Client: The target is a nucleoid-associated protein from Planctomycetota: MFKGLGNLGNIASMVGKLQEIPQKMQELNDQMRSERVSASSSCNHVEVVMNGIGEVQSVEIAPEILGVGGSEVVAPEDLQHAIRDATNAAGAAAKQLYASAISQLASDMDLNMPGVDGLLTSLTGGNG

The starting nanobody, numbered sequentially along its chain, is: EVQLVESGGGLVQAGGSLRLFCAASGFSVSDNDMAWLRQAPGKRREWVATIDSDGDTYYADSVKDRFTISRDNAKNTVSLQMNSLKPEDTAIYFCARVFTPDPPRGWLDAYYWGQGTQVTVSS

Consultant: The structures and binding effects are all computed rather than measured, so they may be mistaken.

Client: Is T100I+R105S in the binder an upgrade over the starting design?

Consultant: No, it's predicted to be a large downgrade. In the binder's CDR3 loop, R105 forms a salt bridge with target D85, while T100 only grazes target Q96. The mutant has no reliable pose. Serine cannot replace that charge pairing, which may matter, but neither mutation is isolated.

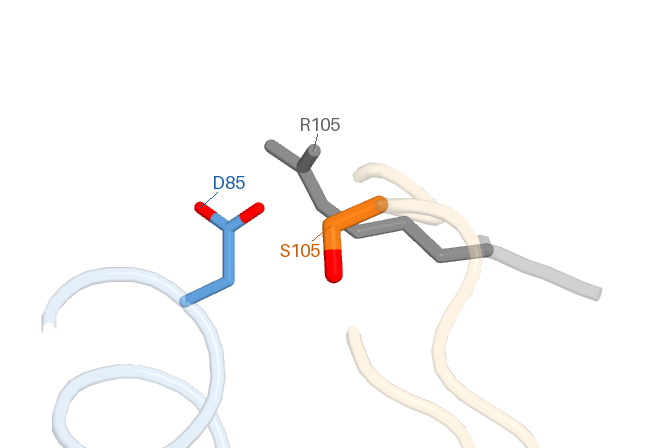
R105S is overlaid on the earlier design's pose, with the old side chain gray, the new one orange and target D85 blue. These views use one predicted model apiece and draw its polar contacts as dashes; only those that persist from model to model count as bonds in the text.

Client: Is F99L+Y112N favourable or unfavourable for binding?

Consultant: Strongly unfavourable, by prediction. Binder F99 rests against target A93 and Q96. Binder Y112 hydrogen-bonds to target E35 and lies against E35, V37 and L97. Removing both rings probably strips away much of that packing, though the mutant cannot be placed with confidence.

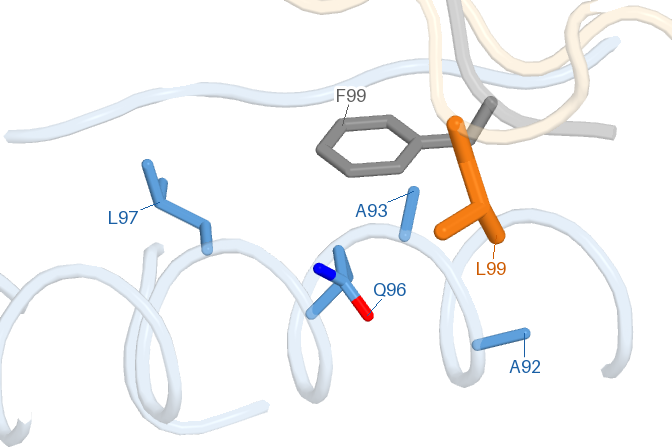
F99L is shown with target A92, A93, Q96 and L97.

Client: Is D109M likely to harm binding?

Consultant: Yes, it's expected to be very harmful. Binder D109 only brushes target S38, A39 and S40, yet with methionine no convincing complex emerges. Such light contacts don't explain the loss.

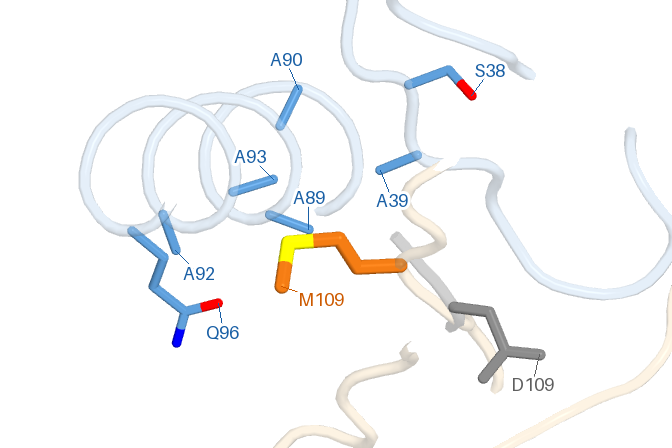
D109M is shown with target S38, A39, A89, A90, A92, A93 and Q96.

Client: How would you rate L108I+D109M?

Consultant: Very harmful, the predictions say. Binder L108 sits against target D85 and A89, and the mutant's placement is uncertain. Since D109M already does badly alone, this says little about isoleucine.

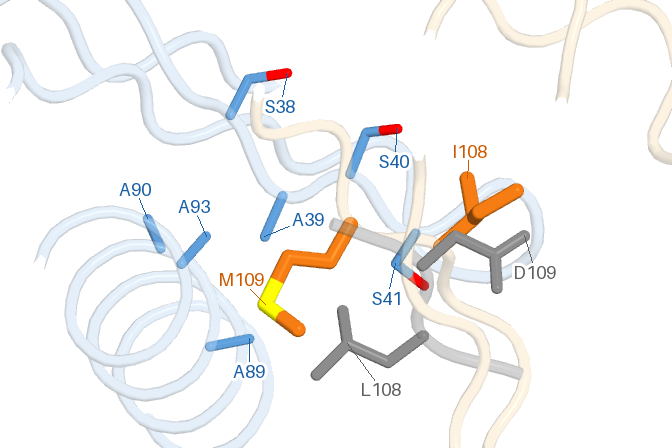
L108I+D109M is shown with target S38, A39, S40, S41, A89, A90 and A93.

Client: Is L108V+Y112V an upgrade?

Consultant: No, it's a steep predicted downgrade, with no dependable pose. Valine has less reach than binder L108 toward target D85 and A89, and it lacks the ring and hydroxyl that binder Y112 offers target E35. Either loss could be responsible.

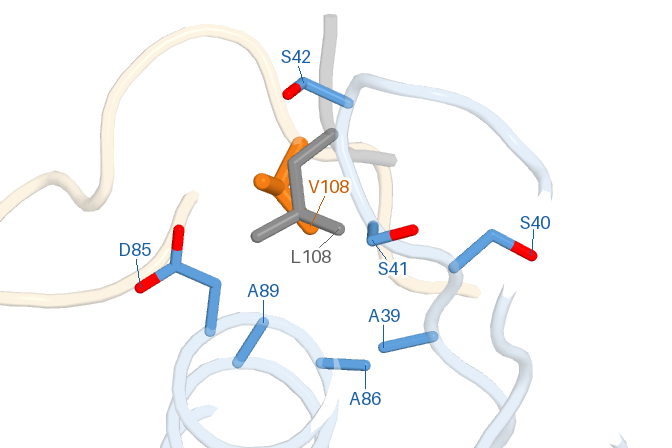
L108V is shown with target A39, S40, S41, S42, D85, A86 and A89.

Client: Is Y112N alone favourable or unfavourable?

Consultant: Strongly unfavourable, as modelled. The mutant finds no clear position on the target. Asparagine can hydrogen-bond, but is probably too small and polar to cover target V37 and L97 as tyrosine does. This mutation could account for the F99L+Y112N result, leaving the effect of F99L unknown.

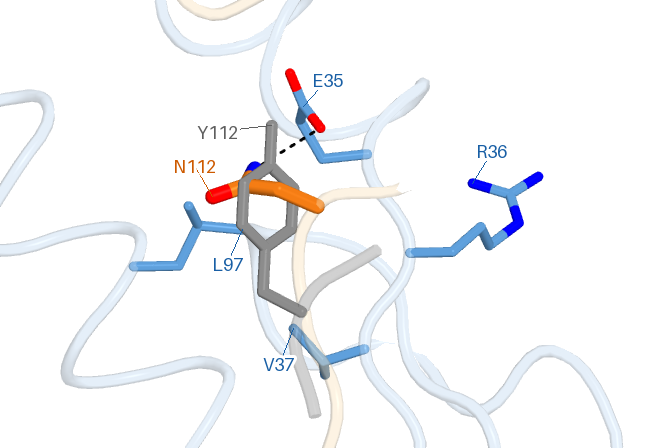
Y112N is shown with target E35, R36, V37 and L97.

Client: Is P103T likely to be harmful?

Consultant: No, it's predicted to be beneficial, and replaces the start as the best design so far. Neither residue at this CDR3 position keeps a steady target contact, and binder E1 loses its packing against target Q31. The contacts don't explain the gain, although removing proline's rigid ring might let the loop settle differently.

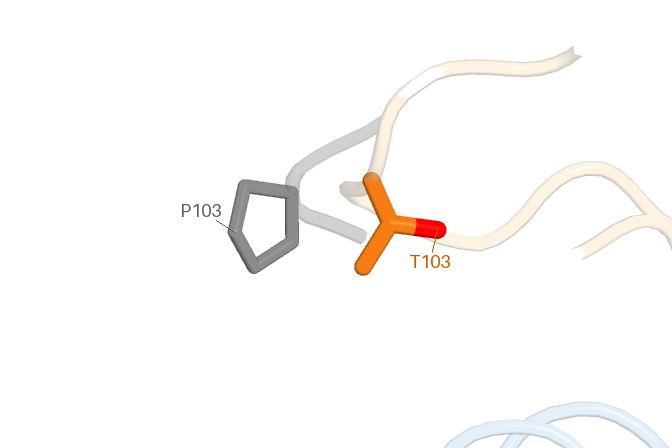
P103T is shown with no target residue near enough to draw.

Client: On that background, how do you rate L108T+Y111W?

Consultant: Harmful, according to the prediction. Here binder L108 lies against target S41 and D85, whereas the smaller, more polar threonine meets A89 instead. Binder W111 keeps the tyrosine's backbone hydrogen bond with target S38, as that bond needs no particular side chain. Binder R44 also loses a salt bridge to target E64. The blame can't be assigned to one mutation.

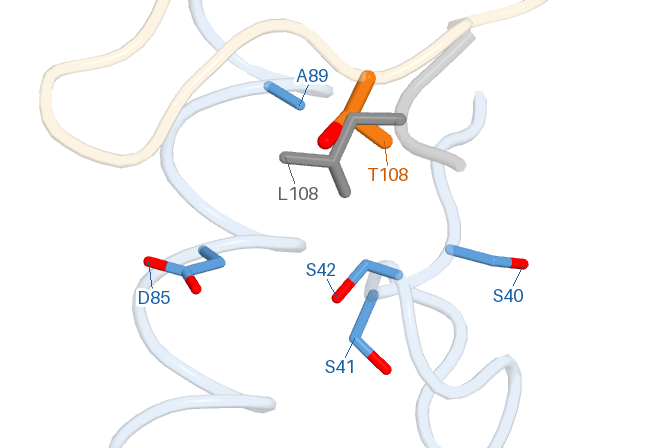
L108T is shown with target S40, S41, S42, D85 and A89.

Client: Is W107H+Y111I an upgrade over the best design so far?

Consultant: No, it's computed to be a major downgrade, without a trustworthy pose. Binder W107 has no steady target contact in this background, and Y111 pairs with target S38 through the backbone. The large rings may support the shape of CDR3, but the contacts leave the cause open.

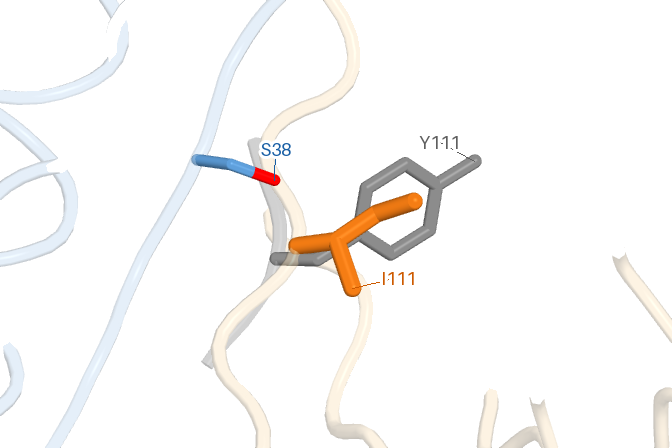
Y111I is shown with target S38.

Client: With P103T in place, is D109M favourable or unfavourable?

Consultant: Unfavourable, by prediction. The aspartate skims target A39 and S40, and methionine skims those and S38. Elsewhere, binder V2 loses its backbone hydrogen bond to target Q31, and binder F99 its packing against target L97. That suggests the mutation disturbs how the binder sits.

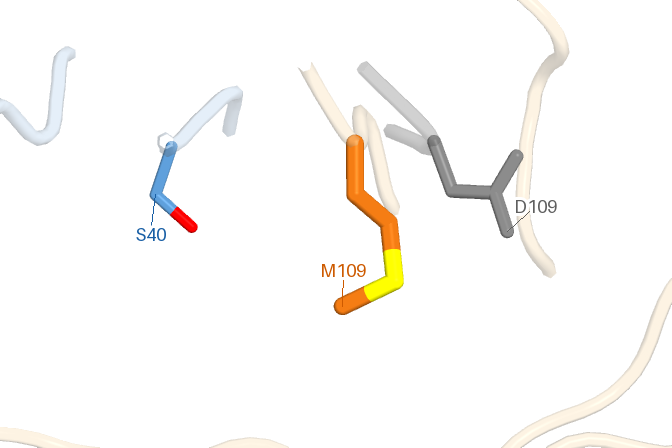
D109M is shown with target S40.

Client: Is S53T likely to hurt binding?

Consultant: No, it's expected to help, and joins P103T in the best design so far. Threonine adds a methyl group in CDR2 while keeping the hydroxyl. Neither residue consistently touches the target, so the contacts offer no explanation.

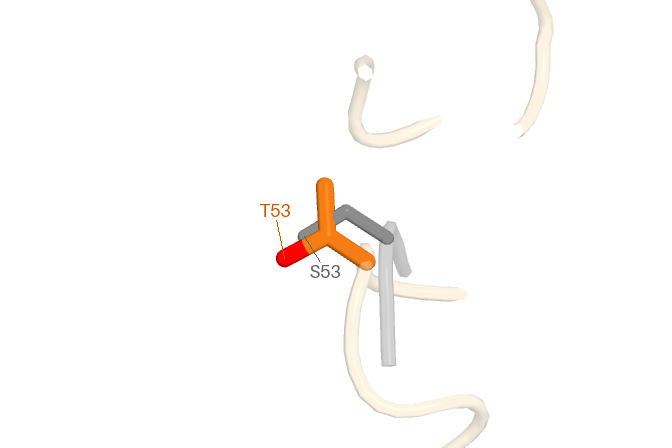
S53T is shown with no target residue close enough to draw.

Client: How does D109M rate on top of S53T+P103T?

Consultant: Very harmful, as modelled. Aspartate only grazes target S38, A39 and S40, while methionine gains a backbone hydrogen bond with S40. Binder Y111 gains packing against target S38, and binder W113 against target V37 and V49. However, binder V2 loses its hydrogen bond to target Q31 and its packing against target S100 and A101. A closer fit along the strand seems to come at the expense of the binder's N-terminus, so new contacts need not mean a better design.

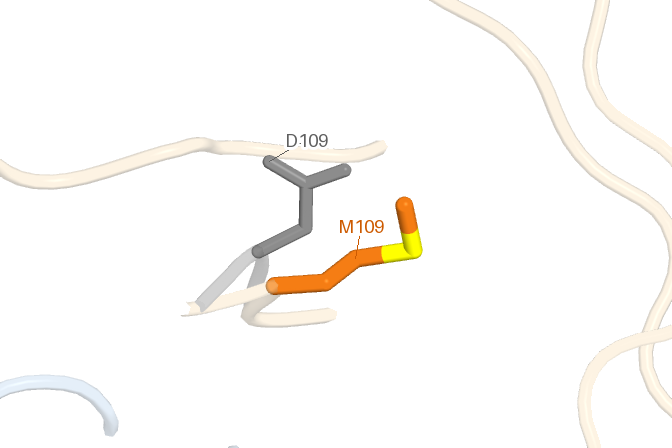
D109M is shown with no target residue within drawing range.

Client: Is R97N+T100S an upgrade?

Consultant: No, it's a large predicted downgrade. In CDR3, binder R97 hydrogen-bonds to target S100, while binder T100 has no lasting contact. Asparagine may be too short to keep the bond, but with paired mutations and no reliable pose, that remains an inference.

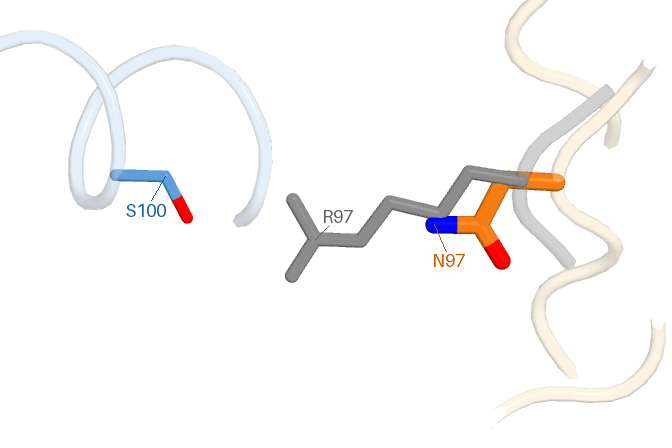
R97N is shown with target S100.

Client: Is P101K+L108I favourable or unfavourable?

Consultant: Favourable in the prediction, so both enter the best design so far. Binder P101 hardly reaches target A89, whereas lysine packs against it, plausibly through its long hydrocarbon stem. Binder I108 keeps leucine's contacts with target S40, S41, D85 and A89. Binder T103 now also rests on target D85, and binder R105 regains its salt bridge to it. CDR3 appears to fit this helix better, though neither mutation can take the credit alone.

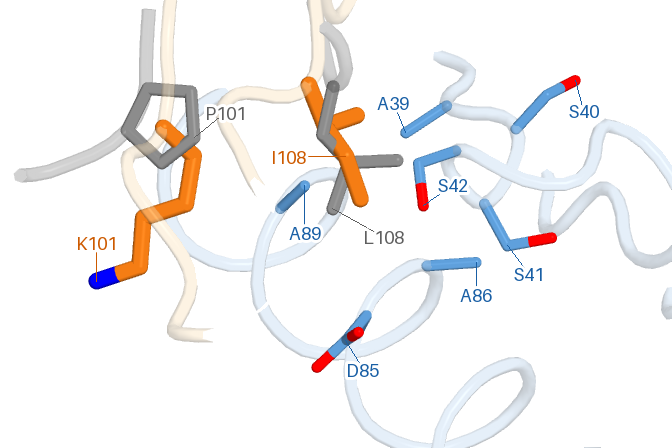
P101K+L108I is shown with target A39, S40, S41, S42, D85, A86 and A89.

Client: Is I108Q likely to be harmful?

Consultant: Yes, it's predicted to be harmful. Glutamine hydrogen-bonds to the target backbone at S40 and D85 and still lies against D85 and A89, but gives up isoleucine's packing against S40 and S41. Binder K101 gains contact with target N88, while binder T103 loses target D85. The new bonds probably don't repay the cost of burying a polar amide where a hydrophobic side chain fits.

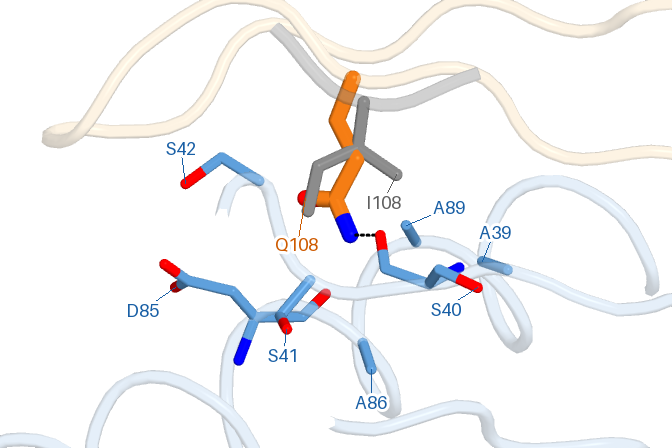
I108Q is shown with target A39, S40, S41, S42, D85, A86 and A89.

Client: Which design comes out best overall?

Consultant: The one carrying S53T+P101K+P103T+L108I. Its predicted binding is far better than the start's, and its interface is modelled with confidence. Its sequence is: EVQLVESGGGLVQAGGSLRLFCAASGFSVSDNDMAWLRQAPGKRREWVATIDTDGDTYYADSVKDRFTISRDNAKNTVSLQMNSLKPEDTAIYFCARVFTKDTPRGWIDAYYWGQGTQVTVSS

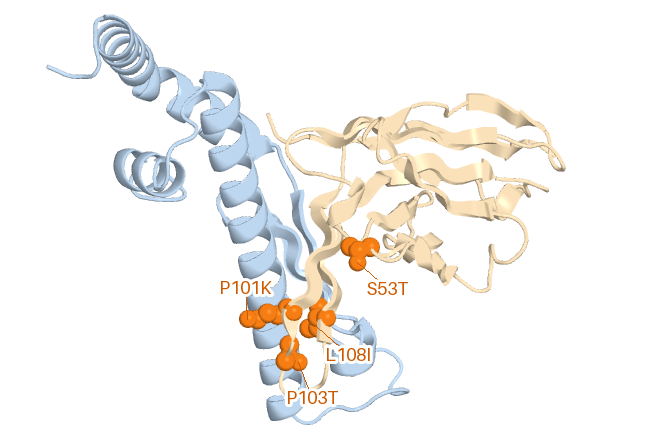
The whole complex is shown with the target pale blue, the binder pale orange and the side chains of S53T+P101K+P103T+L108I as orange spheres.

Client: What does this target want from a binder?

Consultant: The predictions favour a binder that pairs with the target's strand while covering the neighbouring helix. Along the strand, binder Y111 and W113 make backbone hydrogen bonds with target S38 and R36, and the small binder A110 rests on target A39. Binder position 112 favours tyrosine, which combines a hydrogen bond to target E35 with packing against target V37 and L97.

Binder position 108 favours a branched hydrophobic residue, isoleucine or leucine, between target S40 and S41 on one side and D85 and A89 on the other. On the helix, the best design sets binder F99 against target A93 and Q96, K101 against target A89, and T103 and the positive R105 against target D85, with R97 bonded to target S100. In the binder's framework, V2 holds target Q31, S100 and A101, and R45 pairs with target E47. The separate worth of these helix and framework contacts is unresolved.

The predictions also favour threonine at binder positions 53 and 103, and aspartate over methionine at 109, for reasons that direct contacts don't settle. They argue against asparagine at 112 and glutamine at 108. More tentatively, since the evidence comes from paired mutations, they argue against shortening binder R97 or R105, or replacing the large rings at 99, 107 and 111 with smaller side chains.